# Side-chain replacements in an antibody against KaiB

An isoleucine, the middle member of a run of three in one loop, was the most distinctive residue of this site on KaiB, a circadian clock protein from a Deltaproteobacteria bacterium. The binder was an antibody Fv with a heavy chain (HC) and a light chain (LC). Every structure and binding effect described here was inferred by computation, and none was measured.

Target sequence: MKPSKNSPATACEPFKFILFVAGQELNSVLAGENLRRLCQEHLPGRHSIEIIDVFQNMEIAFKNNIIITPTLIKVAPDPTVTIFGNLSDSKKLMHVLRP

Starting design: VH: EVQLVQSGAEVKKPGESLNISCKASGYDISDYLLAWVRQLPGKGLEWMGIIEIQDSLTRYSPSFQGQVTISADKSISTAYLQWRSLKASDSAVYYCARSHGPPSSLDLWGRGTLVTVSS VL: QSVLTQPPSVSGAPGQRVTISCAGSSSNFRFRDNLYWYQQLPGTAPKLLIYGNDKRASGVPDRFSGSKSGTSASLAITGLQAEDEADYYCQSLSSNGFGGMVFGTGTKVTVL

Predicted structure:
Amino acid sequence: MKPSKNSPATACEPFKFILFVAGQELNSVLAGENLRRLCQEHLPGRHSIEIIDVFQNMEIAFKNNIIITPTLIKVAPDPTVTIFGNLSDSKKLMHVLRP
Amino acid sequence: EVQLVQSGAEVKKPGESLNISCKASGYDISDYLLAWVRQLPGKGLEWMGIIEIQDSLTRYSPSFQGQVTISADKSISTAYLQWRSLKASDSAVYYCARSHGPPSSLDLWGRGTLVTVSS
Amino acid sequence: QSVLTQPPSVSGAPGQRVTISCAGSSSNFRFRDNLYWYQQLPGTAPKLLIYGNDKRASGVPDRFSGSKSGTSASLAITGLQAEDEADYYCQSLSSNGFGGMVFGTGTKVTVL
């Protein structure tokens, strides 16, 4: 049984994401798939993802200043970060995960 | 330098097509949206729609849906505003402006493109 | 149809304070930090002055300030200067559909 050599000093707070989508629009579907894959790969057990359809949740979308979909918001840890697009370029999300 | 460079003034006749452009430079376009804003002669500002250039995500103001086409060519960091058939009432200055995520402010503006449609 | 109503014009002498109101329906102003102000000098493109109701954009002098209360907002200019003669627009997001941009009707500021 091998002990862990590295314990991150600040890895206590999980990442919390809200992804705003428009139904089954292609880019919205791609964003959801890419987000789940990247979070499982880089943040296993350390993330949560909430998907919000803007047409079924217009007040929540408005309160978060959503004007285009898909839009991803990293709500936690601070600071809050907004990412536009379908996340096919993983660099956008990876920059947020490891600033 | 950080700027939005718009195509030059246009003089057109009713029924003609038009494509005007807005080239972004000096910043990472993937972090921003680009809005189109109309200003009729002597009038205020009107939001027409927005585009995310990298993935060509578009959203139109209800007043402009079906009236114009917003598109982009990400290889040259350029957005377009297009008409299939111009009307005299389309005579205006058209601005492009950069929008950042929340808050969605328009913090960088092009100089405007004057479009004159004379019958 | 969301509308942000502004007075068509206001005026003041150099050094005075002027205020510009921006009023809308409750759906336009019940939203936390989505009110913006723009200055448009004659013959030029608009420029961002105020974001998030009351925060000055980079390079904007202290004499410009924004505030919001209920469904009404205000831009104040203190120490009015000749260069402040311009058109001013408020802007918010609208909840009709899911959030679009809505500009105010515009206010011309004249320096006497």
């Amino acid at each position: 049984m091998k002990p862990s050599k590295n314990s991150p000093a600040t890895a206590c707070e999980p990442f919390k994401f809200i992804l705003f989508v428009a139904g089954q629009e292609l880019n919205s579907v791609l964003a959801g798939e890419n987000l789940r894959r990247l979070c499982q790969e880089h943040l296993p057990g350390r993330h949560s993802i909430e998907i919000i359809d803007v047409f079924q949740n217009m007040e929540i979308a408005f309160k978060n200043n959503i004007i285009i979909t898909p839009t991803l918001i990293k709500v936690a840890p601070d600071p809050t970060v907004t990412i536009f697009g379908n996340l096919s370029d993983s660099k956008k999300l990876m920059h947020v995960l490891r600033p | 330098e950080v700027q939005l460079v718009q195509s030059g003034a246009e003089v057109k006749k009713p029924g003609e097509s038009l494509n005007i452009s807005c080239k972004a430079s000096g910043y990472d376009i993937s972090d921003y949206l680009l809005a189109w804003v109309r200003q009729l002669p002597g009038k205020g500002l009107e939001w027409m729609g927005i585009i995310e250039i990298q993935d060509s995500l578009t959203r139109y103001s209800p007043s402009f849906q079906g009236q114009v086409t917003i598109s982009a060519d990400k290889s040259i960091s350029t957005a377009y505003l297009q008409w299939r058939s111009l009307k005299a009432s389309d005579s205006a200055v058209y601005y492009c402006a950069r929008s950042h995520g929340p808050p969605s402010s328009l913090d960088l503006w092009g100089r405007g493109t004057l479009v004159t449609v004379s019958s | 149809q969301s509308v942000l109503t502004q007075p068509p014009s206001v005026s003041g002498a150099p050094g005075q304070r002027v205020t510009i109101s921006c009023a809308g329906s409750s759906s336009n102003f019940r939203f936390r930090d989505n009110l913006y102000w723009y200055q448009q000098l004659p013959g030029t493109a608009p420029k961002l002055l105020i974001y998030g109701n009351d925060k000055r954009a980079s390079g904007v002098p202290d004499r410009f300030s924004g505030s919001k209360s209920g469904t009404s907002a205000s831009l104040a200019i203190t120490g009015l200067q000749a260069e402040d003669e311009a058109d001013y627009y408020c802007q918010s997001l609208s909840s009709n559909g899911f959030g679009g941009m809505v500009f105010g009707t515009g206010t011309k500021v004249t320096v006497l």

Numbering runs sequentially along each chain, and antibody residues carry HC or LC, while unprefixed residues belong to KaiB. That central isoleucine, Ile67, initially met side chains from both antibody chains. On one flank, the LC reached Glu59 and Phe62 in a helix. On the other, the HC reached Phe84, Asn86 and Lys92.

## Mutant 1: HC L33M + LC R30Y

HC Leu33 packed against Ile67, Ile68 and Phe84, and LC Arg30 formed a salt bridge with Glu59. Replacing them with methionine and tyrosine gave a far poorer predicted binder than the start. No reliable complex emerged, so new contacts could not be assigned. Methionine may have fitted the hydrophobic patch less well than branched leucine, but the two replacements could not be separated.

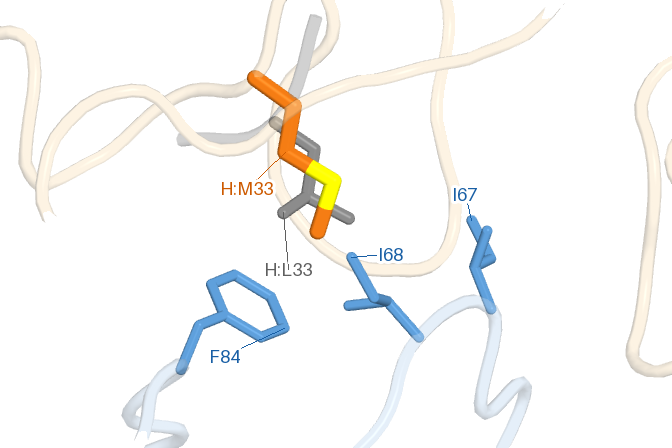
HC L33M beside Ile67, Ile68 and Phe84, with old side chains gray, new ones orange and target residues blue in the close-ups. Only one of the repeated predictions is pictured each time, with dashes for its possible hydrogen bonds; the discussion ignores those that don't recur across predictions.

## Mutant 2: LC F31A + LC F98E

LC Phe31 had no stable target contact, whereas LC Phe98 lay against Val54, Phe55 and the loop from Ile66 to Thr69. The pair was predicted to be roughly neutral, and the starting design was kept. LC Ala31 grazed Lys63, and LC Glu98 held no steady contact. The contacts did not explain why losing so much aromatic packing cost so little.

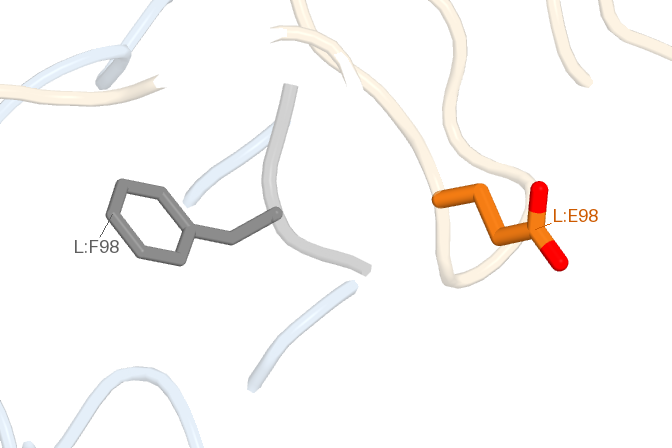
LC F98E, with the old binder laid onto the new pose and no target residue near enough to draw.

## Mutant 3: HC P102S + LC L93F

HC Pro102 rested on Asn65 and Thr82, and LC Leu93 on Asn65 and Ile67. By the score, this mutant was about level with the start, and it was not retained. HC Ser102 only brushed Thr82, while LC Phe93 kept the leucine's partners and added Phe62. Gained and lost packing may have cancelled.

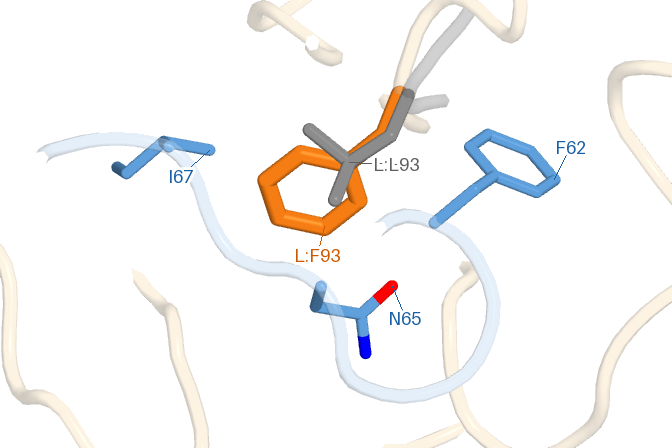
LC L93F with Phe62, Asn65 and Ile67.

## Mutant 4: HC H100V + LC M101V

HC His100 lightly touched Phe84, as LC Met101 did Ile67. The double valine mutant was inferior by the score. Neither valine kept a steady contact, and LC Ser95 lost its packing on Phe62. The shorter side chains may have failed to reach the target or to support their loops.

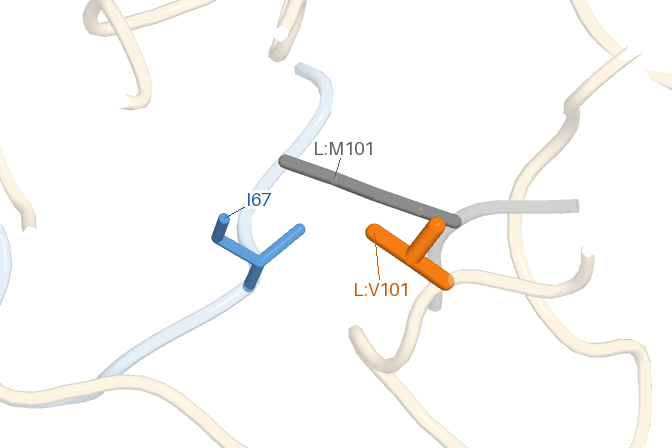
LC M101V near Ile67.

## Mutant 5: HC I51F + HC D55N

HC Ile51 grazed Ile68, while HC Asp55 packed on Asn86 and hydrogen-bonded to its backbone. Together the replacements were predicted to be strongly deleterious. The pose shifted, HC Phe51 made no stable contact, and HC Asn55 bonded to the Phe84 backbone instead, resting on Gly85. The salt bridge from HC Glu52 to Lys92 also disappeared. Either the ring's bulk or the lost charge could have unsettled CDR-H2.

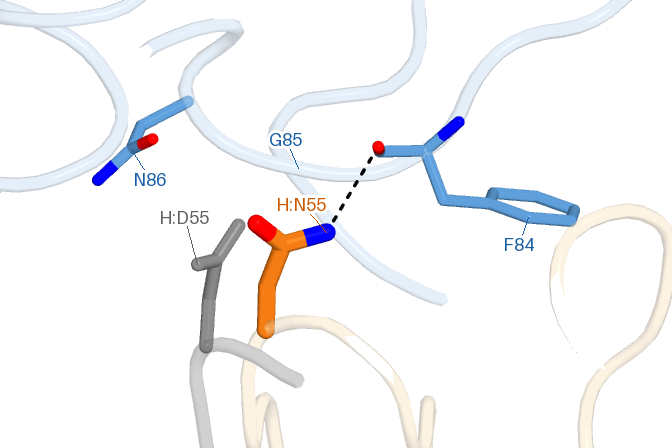
HC D55N with Phe84, Gly85 and Asn86.

## Mutant 6: LC S95F + LC G99A

LC Ser95 lay against Phe62, and LC Gly99 made glancing contact with Ile66 and Ile67. This mutant was a better predicted binder and became the best design so far, so both replacements were carried forward. LC Phe95 spread across Met58, Glu59 and Phe62, and LC Ala99 also packed on Phe62. Covering the helix's hydrophobic face plausibly helped, although neither replacement was tested alone.

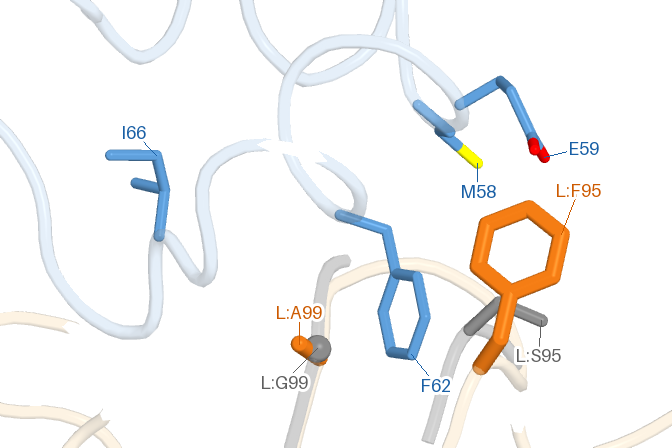
LC S95F + LC G99A with Met58, Glu59, Phe62 and Ile66.

## Mutant 7: HC L57A + LC D33K

HC Leu57 spanned Asn27, Ile68, Pro70 and Gly85, and LC Asp33 hydrogen-bonded to Asn65. The mutant was far inferior by the score to the best design so far. HC Ala57 retained only Ile68, and LC Lys33 found no steady partner. Both losses could have mattered, since a methyl group cannot fill a leucine's space and lysine cannot accept hydrogen bonds as aspartate does.

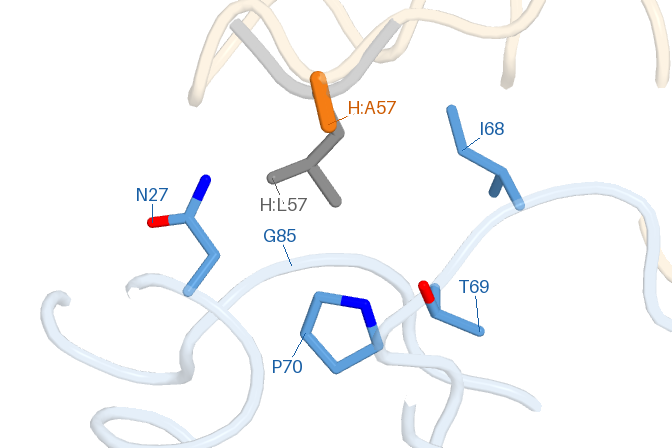
HC L57A with Asn27, Ile68, Thr69, Pro70 and Gly85.

## Mutant 8: HC D55E + HC G101I

HC Asp55 held the Asn86 backbone, and HC Gly101 just reached Phe84. Enlarging both was predicted to be deleterious. HC Glu55 traded its hydrogen bond for a Lys92 salt bridge and packing on Phe84 and Gly85, while HC Ile101 met Thr82 and Phe84. Despite some gains nearby, HC Leu57 lost Asn27 and Gly85, and HC Pro102 lost Thr82. The new contacts apparently came at the expense of the existing fit.

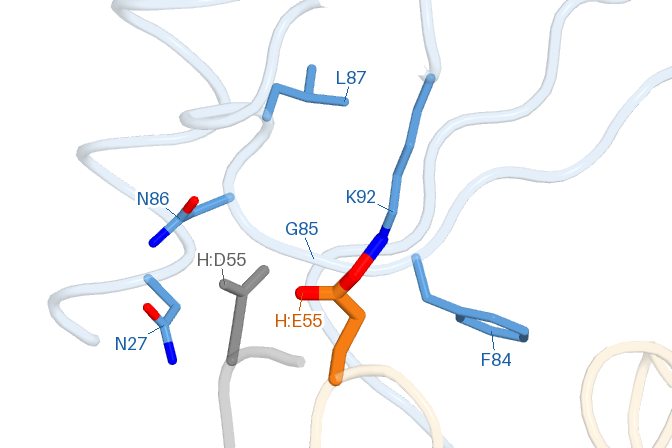
HC D55E with Phe84, Gly85, Asn86 and Lys92 among the surrounding target residues.

## Mutant 9: HC P102A + LC F98R

HC Pro102 packed on Asn65, Thr82 and Phe84, and LC Phe98 still covered Val54, Phe55 and the isoleucine loop. A poorer predicted binder resulted. HC Ala102 merely skimmed Asn64, Asn65 and Thr82, and LC Arg98 kept only Phe55. Reduced packing was a possible cause, though each position had been replaced in an earlier, neutral pair.

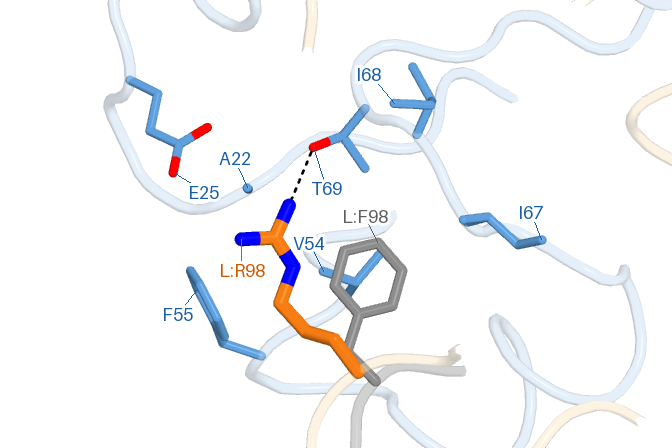
LC F98R with neighbors including Val54, Phe55, Ile67, Ile68 and Thr69.

## Mutant 10: HC D28Y + LC L93R

HC Asp28 had no stable target contact, and LC Leu93 now rested on Phe62 and Asn65. These replacements were predicted to be highly deleterious. HC Tyr28 found no partner, while LC Arg93 kept the packing and added hydrogen bonds to Asn65 and the Phe62 backbone. The contacts alone did not account for the decline, though burying a charge near Phe62 could have been costly.

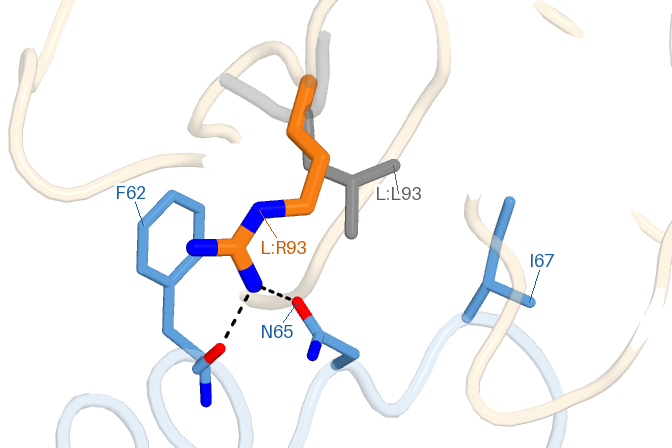
LC L93R with Phe62, Asn65 and Ile67.

## Mutant 11: HC S30T + HC D55E

HC Ser30 lay in light contact with Lys92, and HC Asp55 bonded to the Asn86 backbone. By the score, the mutant was markedly inferior. HC Thr30 brushed Phe84 and Lys92, and this time HC Glu55 preserved the backbone bond. However, HC Leu57 lost Pro70 and Gly85, and HC Arg59 exchanged its hydrogen bond to the Ile67 backbone for simple packing. Both HC Glu55 mutants disturbed HC Leu57, suggesting that the extra methylene displaced its neighbors.

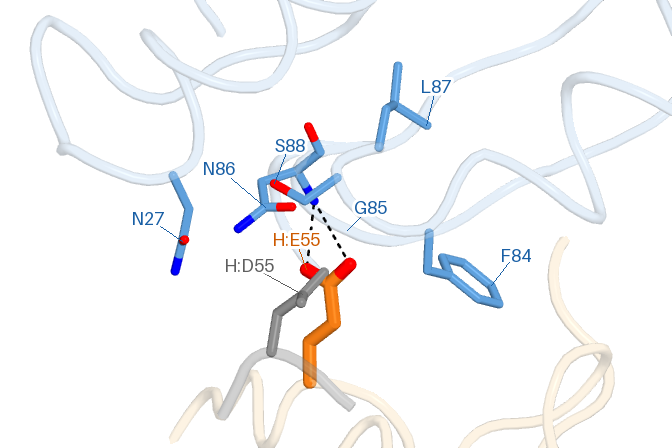
HC D55E with nearby target residues, including Phe84, Gly85 and Asn86.

## Mutant 12: HC D28S + HC L33F

HC Asp28 lacked a steady partner, whereas HC Leu33 sat against Ile68 and Phe84. This was a much poorer predicted binder, and it yielded no trustworthy pose. As both HC Leu33 mutants behaved this way, the patch probably demanded a particular shape as well as hydrophobicity. Yet both HC Asp28 mutants also fared badly, so the cause remained uncertain.

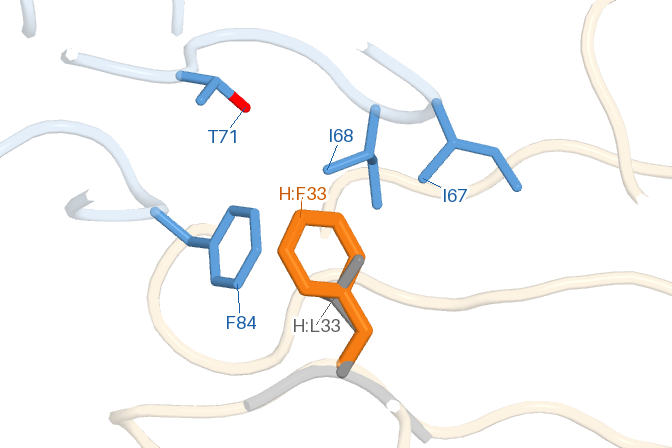
HC L33F laid onto the earlier design's pose, with Ile67, Ile68, Thr71 and Phe84.

## Mutant 13: HC S104R + LC N34D

HC Ser104 grazed Asn65 and Ile67, and LC Asn34 hydrogen-bonded to Asn65. Introducing the two charges was predicted to be strongly deleterious. HC Arg104 bonded to the Asn65 backbone and packed on Asn65 and Phe84, but LC Asp34 lost contact and HC Arg59 lost its bond to Ile67. The bulky arginine may have crowded the interface, and aspartate lacked the asparagine's hydrogen-bond donor.

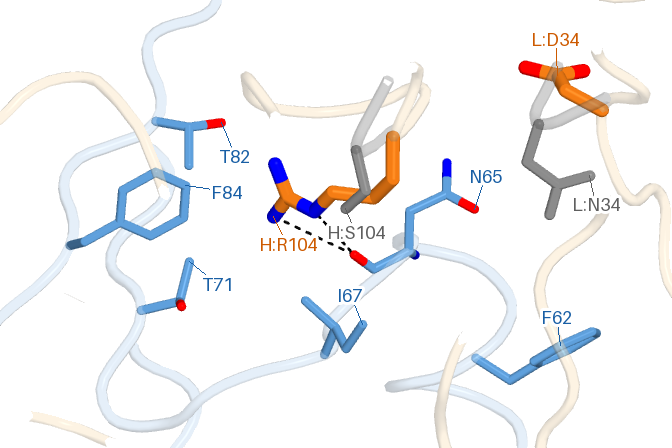
HC S104R + LC N34D with target residues including Asn65, Ile67 and Phe84.

## Mutant 14: HC E52Y + LC R30G

By this stage HC Glu52 only brushed Ile68, Phe84 and Gly85, while LC Arg30 formed a salt bridge with Glu59 and packed on Phe62. The mutant was superior by the score and, with both replacements, became the best design so far. HC Tyr52 packed on Phe84 and Gly85 and hydrogen-bonded to the Phe84 backbone. LC Gly30 made no steady contact, but LC Phe31 reached Lys63 and HC Ser30 bonded to Lys92, while HC Leu57 lost Gly85. Tyrosine plausibly suited a surface offering both a ring and exposed backbone, although glycine may also have helped by letting CDR-L1 settle.

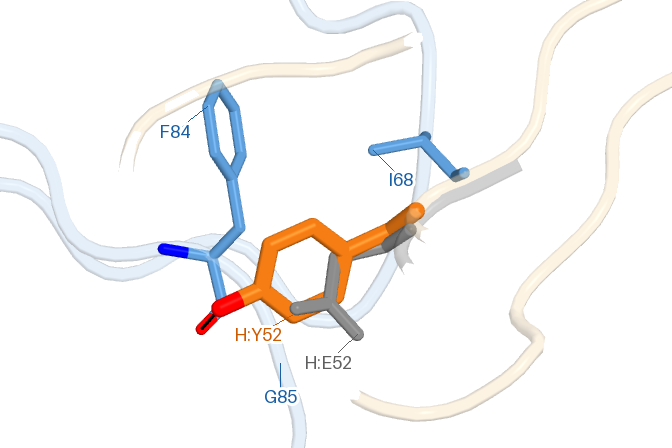
HC E52Y with Ile68, Phe84 and Gly85.

## Mutant 15: LC L35V + LC F98E

LC Leu35 had no stable target contact, and LC Phe98 now packed only on Phe55. The combination gave a poorer predicted binder. Neither new side chain held the target, and HC Pro102 lost Thr82 and Phe84, although HC Pro103 gained Ile67. Since LC F98E had appeared in a neutral pair, the cost may have come from LC Val35 or the altered background.

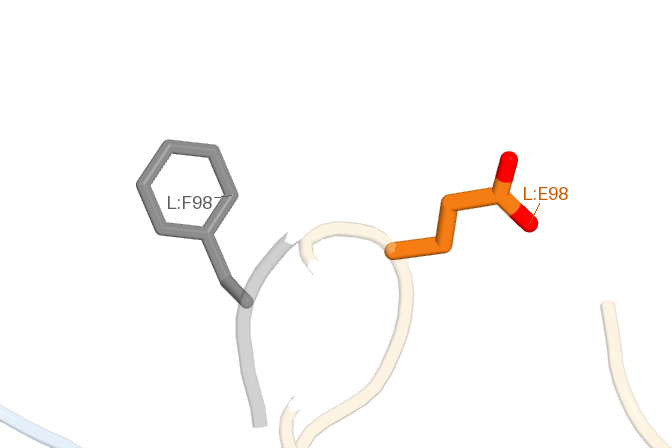
LC F98E with the old binder superposed on the new pose and no target residue close enough to show.

## What the predictions favored

The best design overall was mutant 14, carrying HC E52Y + LC R30G + LC S95F + LC G99A. It was a far better predicted binder than the start, with a confidently modelled interface.

Final design: VH: EVQLVQSGAEVKKPGESLNISCKASGYDISDYLLAWVRQLPGKGLEWMGIIYIQDSLTRYSPSFQGQVTISADKSISTAYLQWRSLKASDSAVYYCARSHGPPSSLDLWGRGTLVTVSS VL: QSVLTQPPSVSGAPGQRVTISCAGSSSNFGFRDNLYWYQQLPGTAPKLLIYGNDKRASGVPDRFSGSKSGTSASLAITGLQAEDEADYYCQSLSFNGFAGMVFGTGTKVTVL

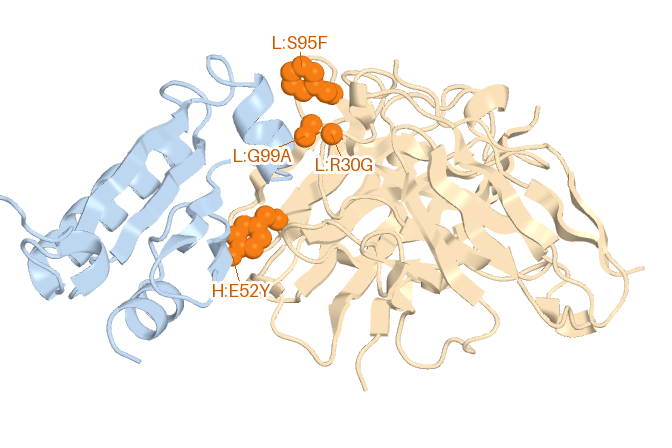
The whole final complex, with KaiB pale blue, the antibody pale orange and side chains differing from the start as orange spheres.

The predictions favored a close-fitting hydrophobic center, with HC Leu33 on Ile68 and Phe84, HC Leu57 on Asn27, Ile68 and Pro70, and HC Trp47, HC Ile50 and LC Met101 around Ile67. Aromatic side chains suited both flanks, with LC Phe95 on Met58 and Phe62 and HC Tyr52 on Phe84 and Gly85. LC Phe31 and LC Leu93 added cover over Phe62 and Asn65, and HC Pro102 over Thr82 and Phe84.

The preferred polar groups were HC Arg59 at the Ile67 backbone and the short HC Asp55 at the Asn86 backbone. In the final model, Lys92 was met by HC Asp28, HC Ser30 and HC Asp31, whereas the Glu59 salt bridge was dispensable.

Because replacements came in pairs, these preferences remained inferences. The predictions argued against reshaping HC Leu33, shortening HC Leu57, replacing HC Asp55, or introducing charged side chains around Asn65, even where doing so added hydrogen bonds.